User: The target is a bacterial glyoxalase/bleomycin resistance protein/dioxygenase.

Target sequence: MQLNPYLFFNGQCQSAFQFYEQCLGGKVETIMPYEGSPMEDQVPPEWRNKVMHAELTVNNRVLMGSDGMPGEYEVPKGFSVSLNMDDPAKAEQIFQALAENGTVSMPIQETFWAIRFGMVTDQFSIPWLINCDKPA

Starting binder: SKMNYTRRALQSLVRLMRITIRRALKEAKNKKELRKRLEKIRKKLDEIVEEFAEAGDKDSEETRQEFADELTALSKELKEVREKIKQ

This is the structural model for those sequences.
């Protein structure tokens, strides 16, 4: 059993996944457009170059996403993608990268429970938590 | 053209088609005959998904392409109904 986040975008999924590859590292394994897929005829011509399915692999975890059906997009709310790591310098780097043209709701900082913790909504409206725990 | 479909990409296609059927059913609220056709399409989708699930140990690029071809045929049927809903 795998638990994988599936992110929705409004035409920006390819740009978002290339951005995440740069911010997080890893590899964009799959970008499949609607064009040439079984769903090609279910979307208007201007949507056919949008992403039907995308995958990014980071440390053997898979993040997925798509540009959903036209008119189905809603700005994501009520969740965050949590990135947890051991290196506080890497946590700073990733936070600052994700924050580019985004909205910081909690600047990355030391907290009671973490050497580094921050909250940011990126330029594609995806909310992130960056966490680096204090050593046990 | 031929795509190299992964299992996850096929699952996304199924999800997108289910969403499309659900929206079409809402749009056809007072169109009994079109709703019957949409329910048949939904049942066919469930059958196609079940066939692919039964192929689990035999999962191959060829099997995934056959599944995608069946989804394409069903998508054409869905497109025809959706166009009639707009009439």

Expert: Every structure and every effect on binding described here comes from computation, not experiment.

User: Before I order R8G for the first round, does it hurt binding?

Expert: No, it's predicted to help, and it becomes the incumbent. In helix 1, R8 forms a salt bridge with target E55 and lies against V62 and M64, whereas glycine hardly reaches the target. Binder S12 loses its hydrogen bond to target H53, but the binder gains others, from T6 to E55 and from A9's backbone to H53. Removing the long side chain may let this end settle against the target's strands.

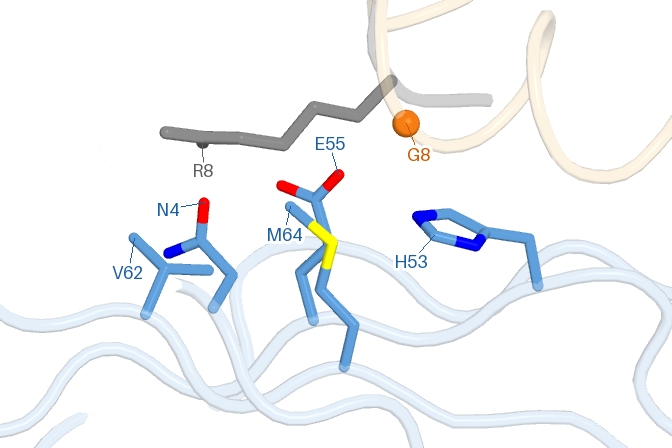
R8G near target H53, E55, V62 and M64, with the old side chain gray, the new orange and target residues blue. These views use one predicted model apiece and draw its polar contacts as dashes; a bond that most other predictions lack is treated as absent in the text.

User: Assume S12N/M17L/D57E/L71F is added. Is binding predicted to drop?

Expert: No, it's predicted to rise, making this the new incumbent. N12 keeps serine's hydrogen bonds to target Y6 and the M52 backbone, but rests on Y6 instead of H53. L17 and F71 retain hydrophobic contacts with target M39 and P38 respectively, and loop position 57 stays off the interface. No single mutation can take the credit.

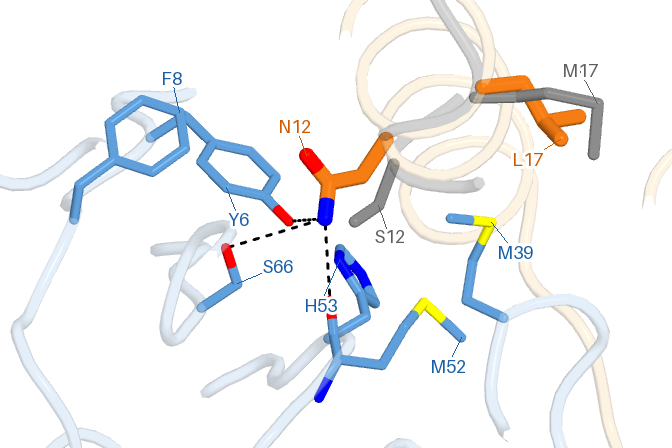
S12N and M17L with target Y6, M39, M52 and H53.

User: Is the binder worse than the incumbent after L13Y?

Expert: Yes, it's predicted to bind far worse. L13, in helix 1, nestles against target P38 and M52. Tyrosine trades M52 for M39, and binder F71 loses P38, suggesting that the ring is too bulky here.

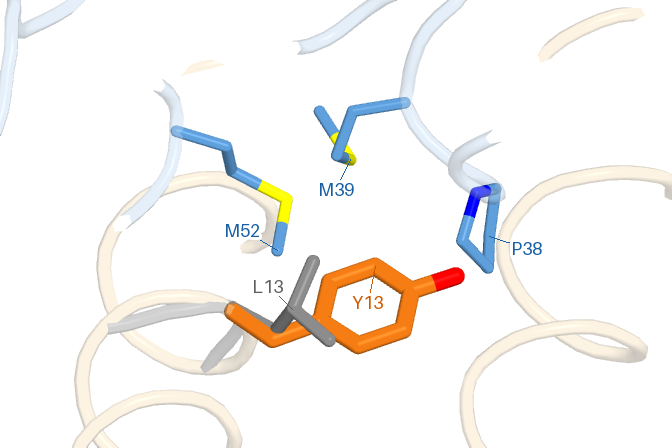
L13Y with target P38, M39 and M52.

User: Is the R37E variant a stronger binder than the incumbent?

Expert: No, it's computed to be equivalent. The charge reverses, but this helix 2 position has no lasting target contact either way.

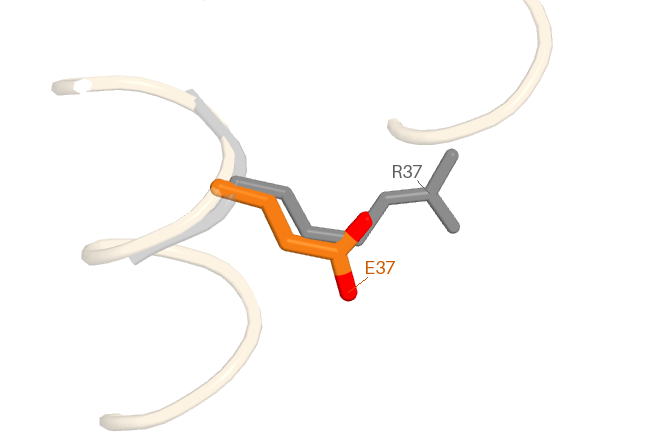
R37E, with no target residue close enough to draw.

User: Is N4T a gain or a loss?

Expert: Neither, by prediction. Both small polar side chains only graze target M32 from the binder's N-terminal loop.

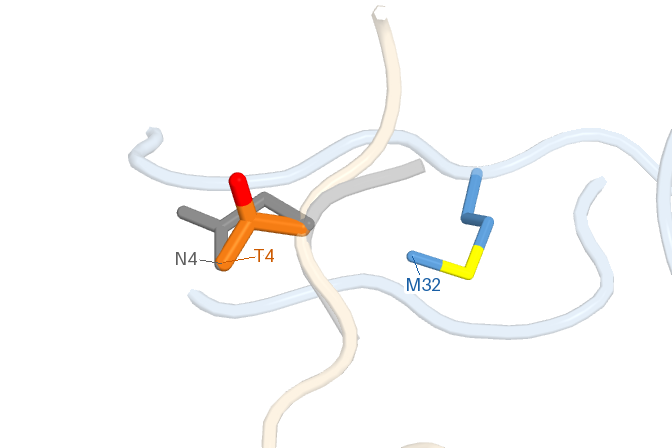
N4T beside target M32.

User: Would N4S/L13M/S75R/K79R hurt binding?

Expert: Yes, predicted binding suffers badly. In helix 3, both arginines form salt bridges with target D41, but the hydrogen bonds from position 75 to target Q42 disappear, and binder F71 and T72 leave P38. M13 adds target M39, while S4 still only brushes M32. The new charge pairs may not repay the lost close fit, though the cause isn't isolated.

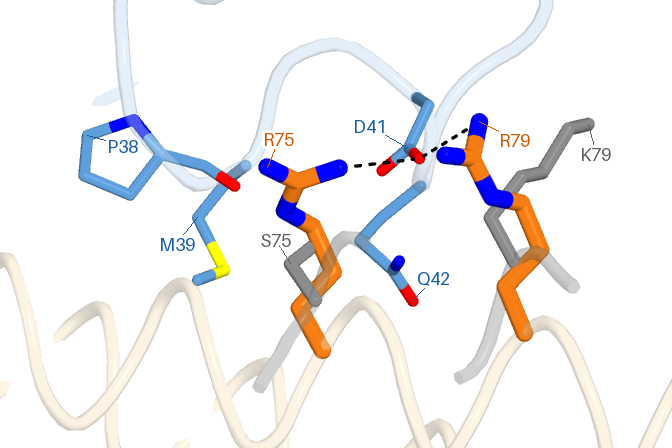
S75R and K79R with target P38, D41 and Q42.

User: With Y5G, is binding expected to drop?

Expert: Yes, it's predicted to drop. Y5, in the N-terminal loop, covers target M32 and P38, and glycine holds neither. Binder F71 also loses P38, so the tyrosine ring probably supports a shared hydrophobic patch.

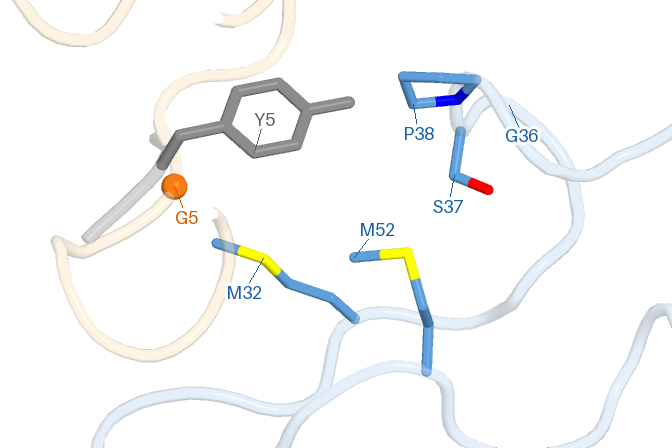
Y5G with target M32, P38 and M52.

User: Does Y5F/L13F/L78F/K79Q leave the binder worse off?

Expert: Yes, far worse in the prediction. F5 keeps tyrosine's contacts, F78 leans on target Q42, and Q79 swaps a hydrogen bond to the target's D41 backbone for one to Q42. F13 repeats the L13Y pattern, trading target M52 for M39 as binder F71 loses P38. That makes it a suspect, without proving it responsible.

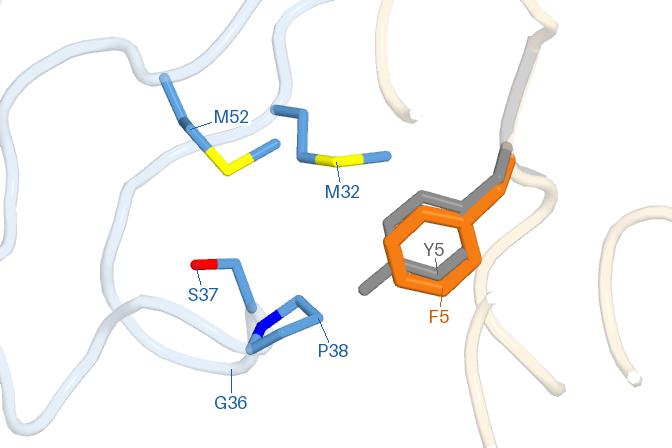
Y5F with target M32 and P38.

User: Does M3I/Y5W/T20Y/F71V bind more strongly than the incumbent?

Expert: No, it's predicted to be much weaker, with no reliable placement on the target. In the incumbent, M3 touches target M32, P33 and G36, T20 touches Q42, and Y5 and F71 share P38. Resizing both rings could spoil that patch, but there are no dependable new contacts to check.

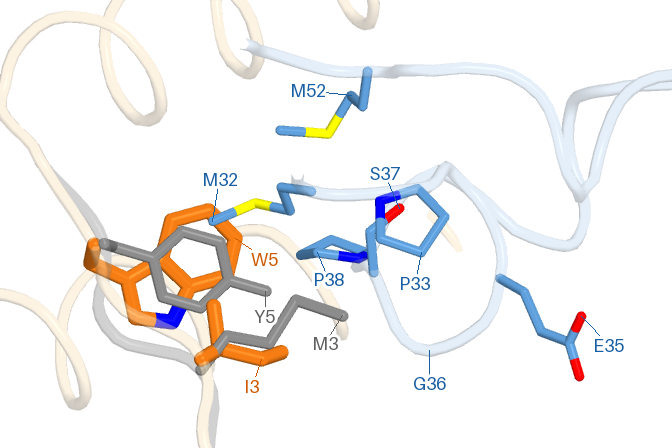
Y5W and M3I with target M32, P33, G36 and P38.

User: Gain or loss for M3R/N12V/L16I/L78F?

Expert: A large predicted loss, and the binding geometry is uncertain. Valine cannot make N12's side-chain hydrogen bonds, and isoleucine reshapes position 16, where leucine fits among target Y34, M39, M52 and M69. Either might matter, but their effects can't be separated from those at 3 and 78.

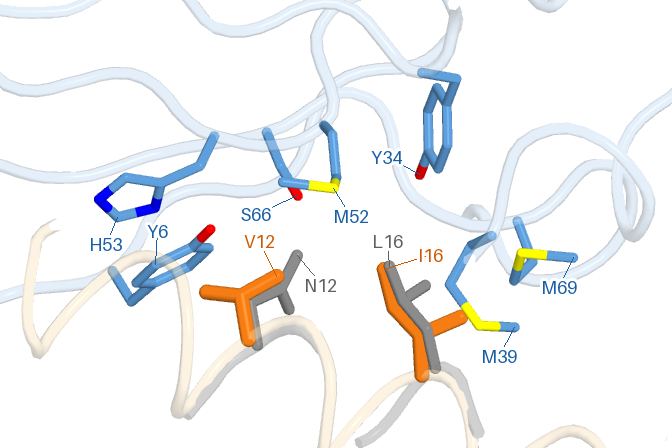
L16I and N12V with target Y6, Y34, M39, M52 and M69.

User: If I order the binder with R42Q, does binding suffer?

Expert: No, it's predicted to be essentially neutral. Neither arginine nor glutamine engages the target from this spot in helix 2.

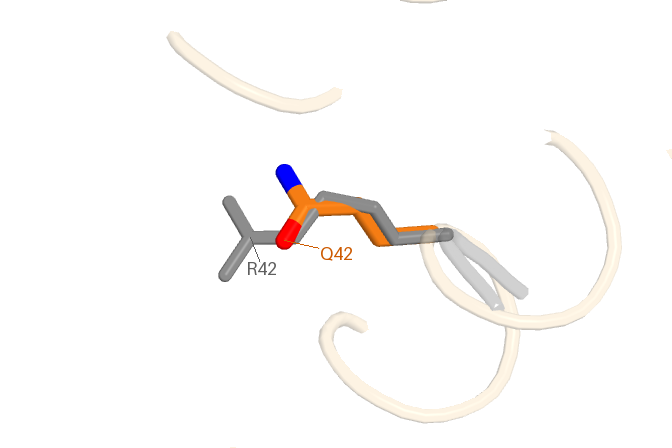
Binder mutation R42Q, with no target residue near enough to show.

User: Suppose A68E goes in. Does predicted binding fall?

Expert: Yes, it falls. A68, in helix 3, only skims target P38, while glutamate presses against it, and binder M3 loses target G36. A larger, charged side chain may fit poorly beside the nonpolar proline.

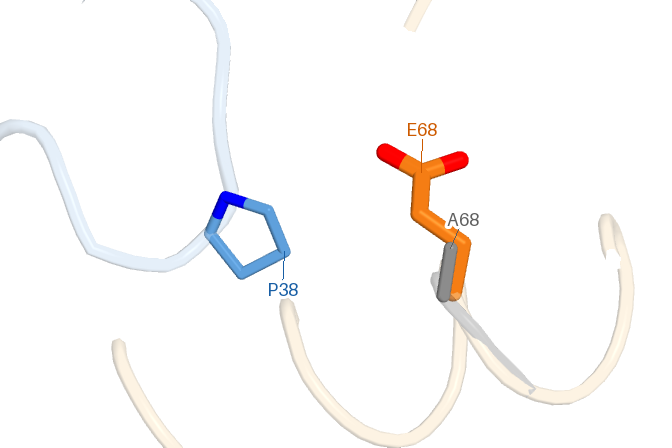
A68E beside target P38.

User: Is A9M/T20H/R23E/T72D a worse binder than the incumbent?

Expert: Yes, it's modelled as far worse. M9 reaches target T30 but loses alanine's backbone hydrogen bond to H53, and E23 loses arginine's bond to the target's P70 backbone. H20 adds target M39 and M69, while D72 puts a charge against P38, which binder F71 leaves. The lost hydrogen bonds or the new charge could contribute.

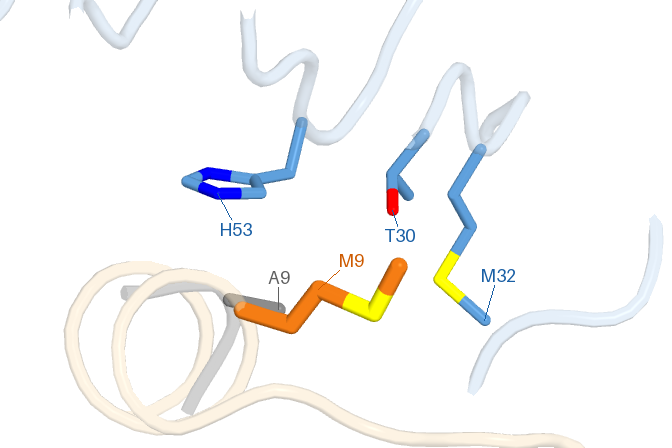
A9M with target T30, M32 and H53.

User: Is the A68F variant stronger?

Expert: No, it's predicted to be weaker. Phenylalanine makes fuller contact with target P38 than alanine does, but binder T72 loses P38 and M3 again loses G36. Since both a charged and a hydrophobic replacement fare worse, size is the likelier problem.

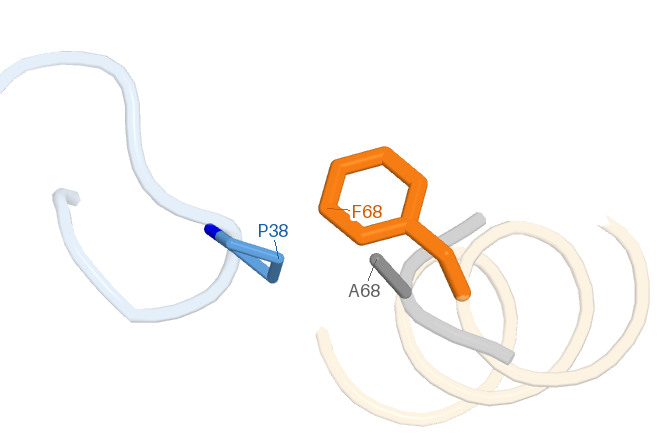
A68F beside target P38.

User: How does L13P/R23I/F71Y/S75N fare, gain or loss?

Expert: A heavy predicted loss, with no trustworthy bound arrangement. Proline probably disrupts helix 1 where L13 meets target P38 and M52, and isoleucine cannot supply R23's hydrogen bond to P70. The other two mutations alter contacts around P38 as well, so the blame stays unassigned.

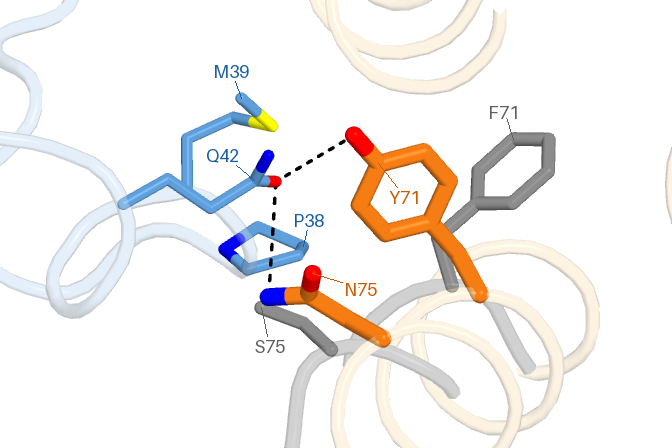
S75N and F71Y with target P38, M39 and Q42.

User: Before I order N4K/L13I/T20A/E51D, does it hurt binding?

Expert: No, the prediction is about level. I13 keeps target P38 and M52 and adds M39, so a similarly sized aliphatic residue seems acceptable. A20 still touches target Q42, K4 remains marginal, and D51 is off the interface. Binder K79 loses its hydrogen bond to target D41 with no evident net cost.

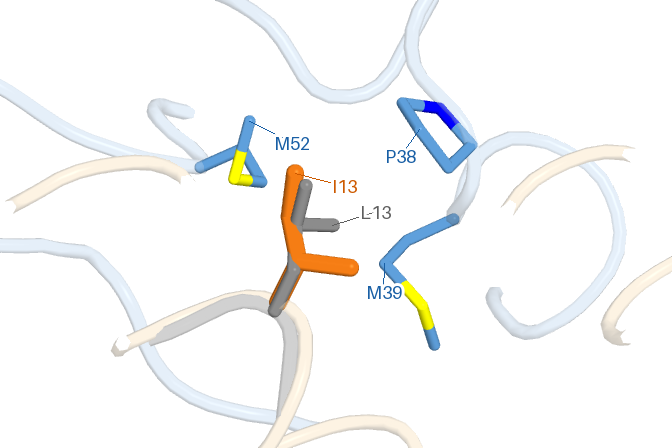
L13I with target P38, M39 and M52.

User: Assume N4I/N12M/T20Q/S75Q is introduced. Is binding expected to drop?

Expert: Yes, it's predicted to drop sharply. M12 lies against target Y6 and F8 but gives up the hydrogen bonds to Y6 and M52. Q75 loses serine's bonds to target P38 and Q42. I4 stays peripheral, and Q20's new bonds to Q42 apparently don't compensate. This points to positions 12 and 75 without isolating either.

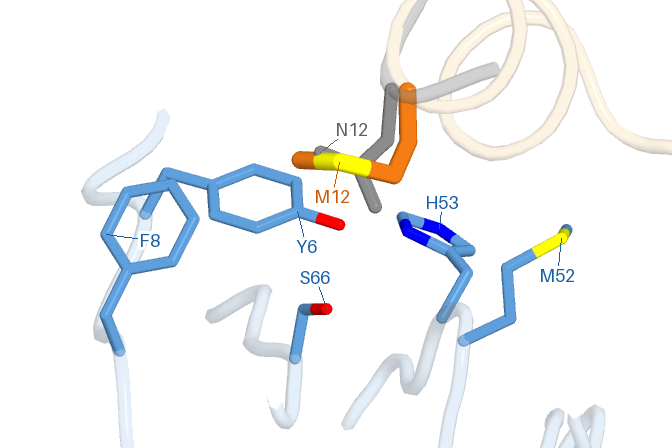
N12M with target Y6, F8 and M52.

User: Is the binder worse after A9P?

Expert: Yes, far worse by prediction. Proline still touches target M32 and H53, but the backbone hydrogen bond to H53 goes, and binder T6 no longer rests on target E55. Proline's rigid ring and missing amide hydrogen plausibly disturb this part of helix 1.

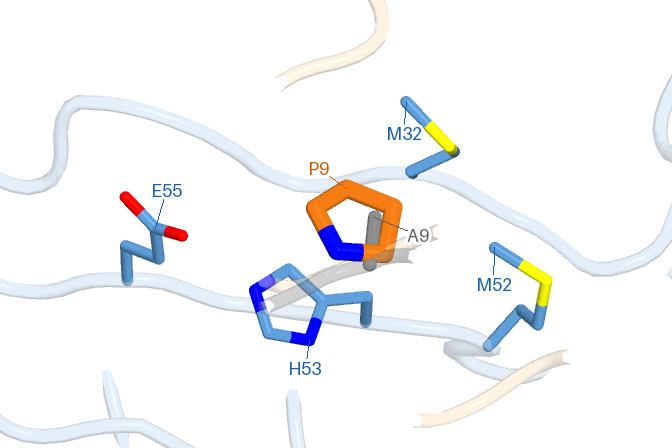
A9P with target M32, H53 and E55.

User: Is M3Y stronger than the incumbent?

Expert: No, it's computed to be equivalent. M3 lies along target M32, P33 and G36, and tyrosine keeps no stable contact, so those interactions seem dispensable. Losing G36 is therefore unlikely to explain the results at binder position 68.

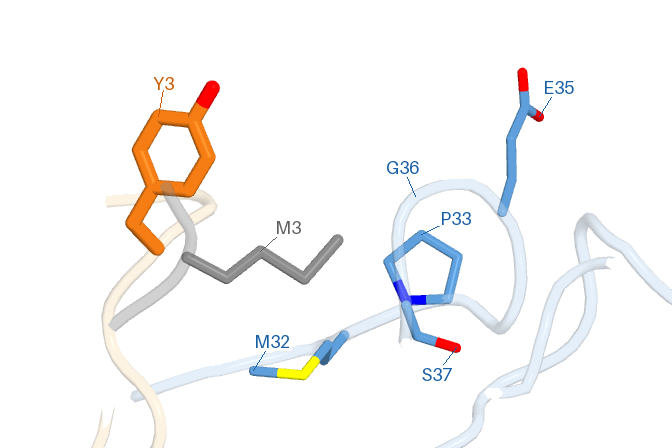
M3Y with target M32, P33 and G36.

User: Which design is best overall, and what does this target want?

Expert: The best carries R8G/S12N/M17L/D57E/L71F from the first two rounds. It is predicted to bind far better than the start, with a confidently modelled interface.

Final binder: SKMNYTRGALQNLVRLLRITIRRALKEAKNKKELRKRLEKIRKKLDEIVEEFAEAGEKDSEETRQEFADEFTALSKELKEVREKIKQ

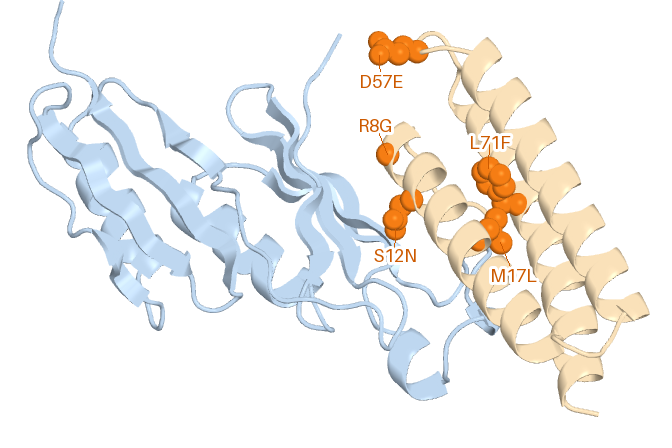
The final complex, with the target pale blue, the binder pale orange and side chains that differ from the start as orange spheres.

The predictions favor a close hydrophobic fit around target M32, P38, M39 and M52. Binder Y5 and a medium aliphatic residue at 13, leucine or isoleucine, have the clearest support. L16, L17 and F71 complete the patch, though none is tested alone.

Near target H53 and E55, they favor glycine over arginine at binder position 8 and alanine at 9, with hydrogen bonds from T6 and the A9 backbone. Compact polar residues appear to suit 12, facing target Y6 and the M52 backbone, and 75, facing P38 and Q42, although that evidence comes from combined mutations.

The predictions argue against an aromatic ring at binder position 13, anything large at 68, proline in helix 1 and removing the ring at 5. Positions 3, 4, 37 and 42 tolerate the single mutations tried. Extra contacts or salt bridges are no assurance of better predicted binding when existing close contacts are lost.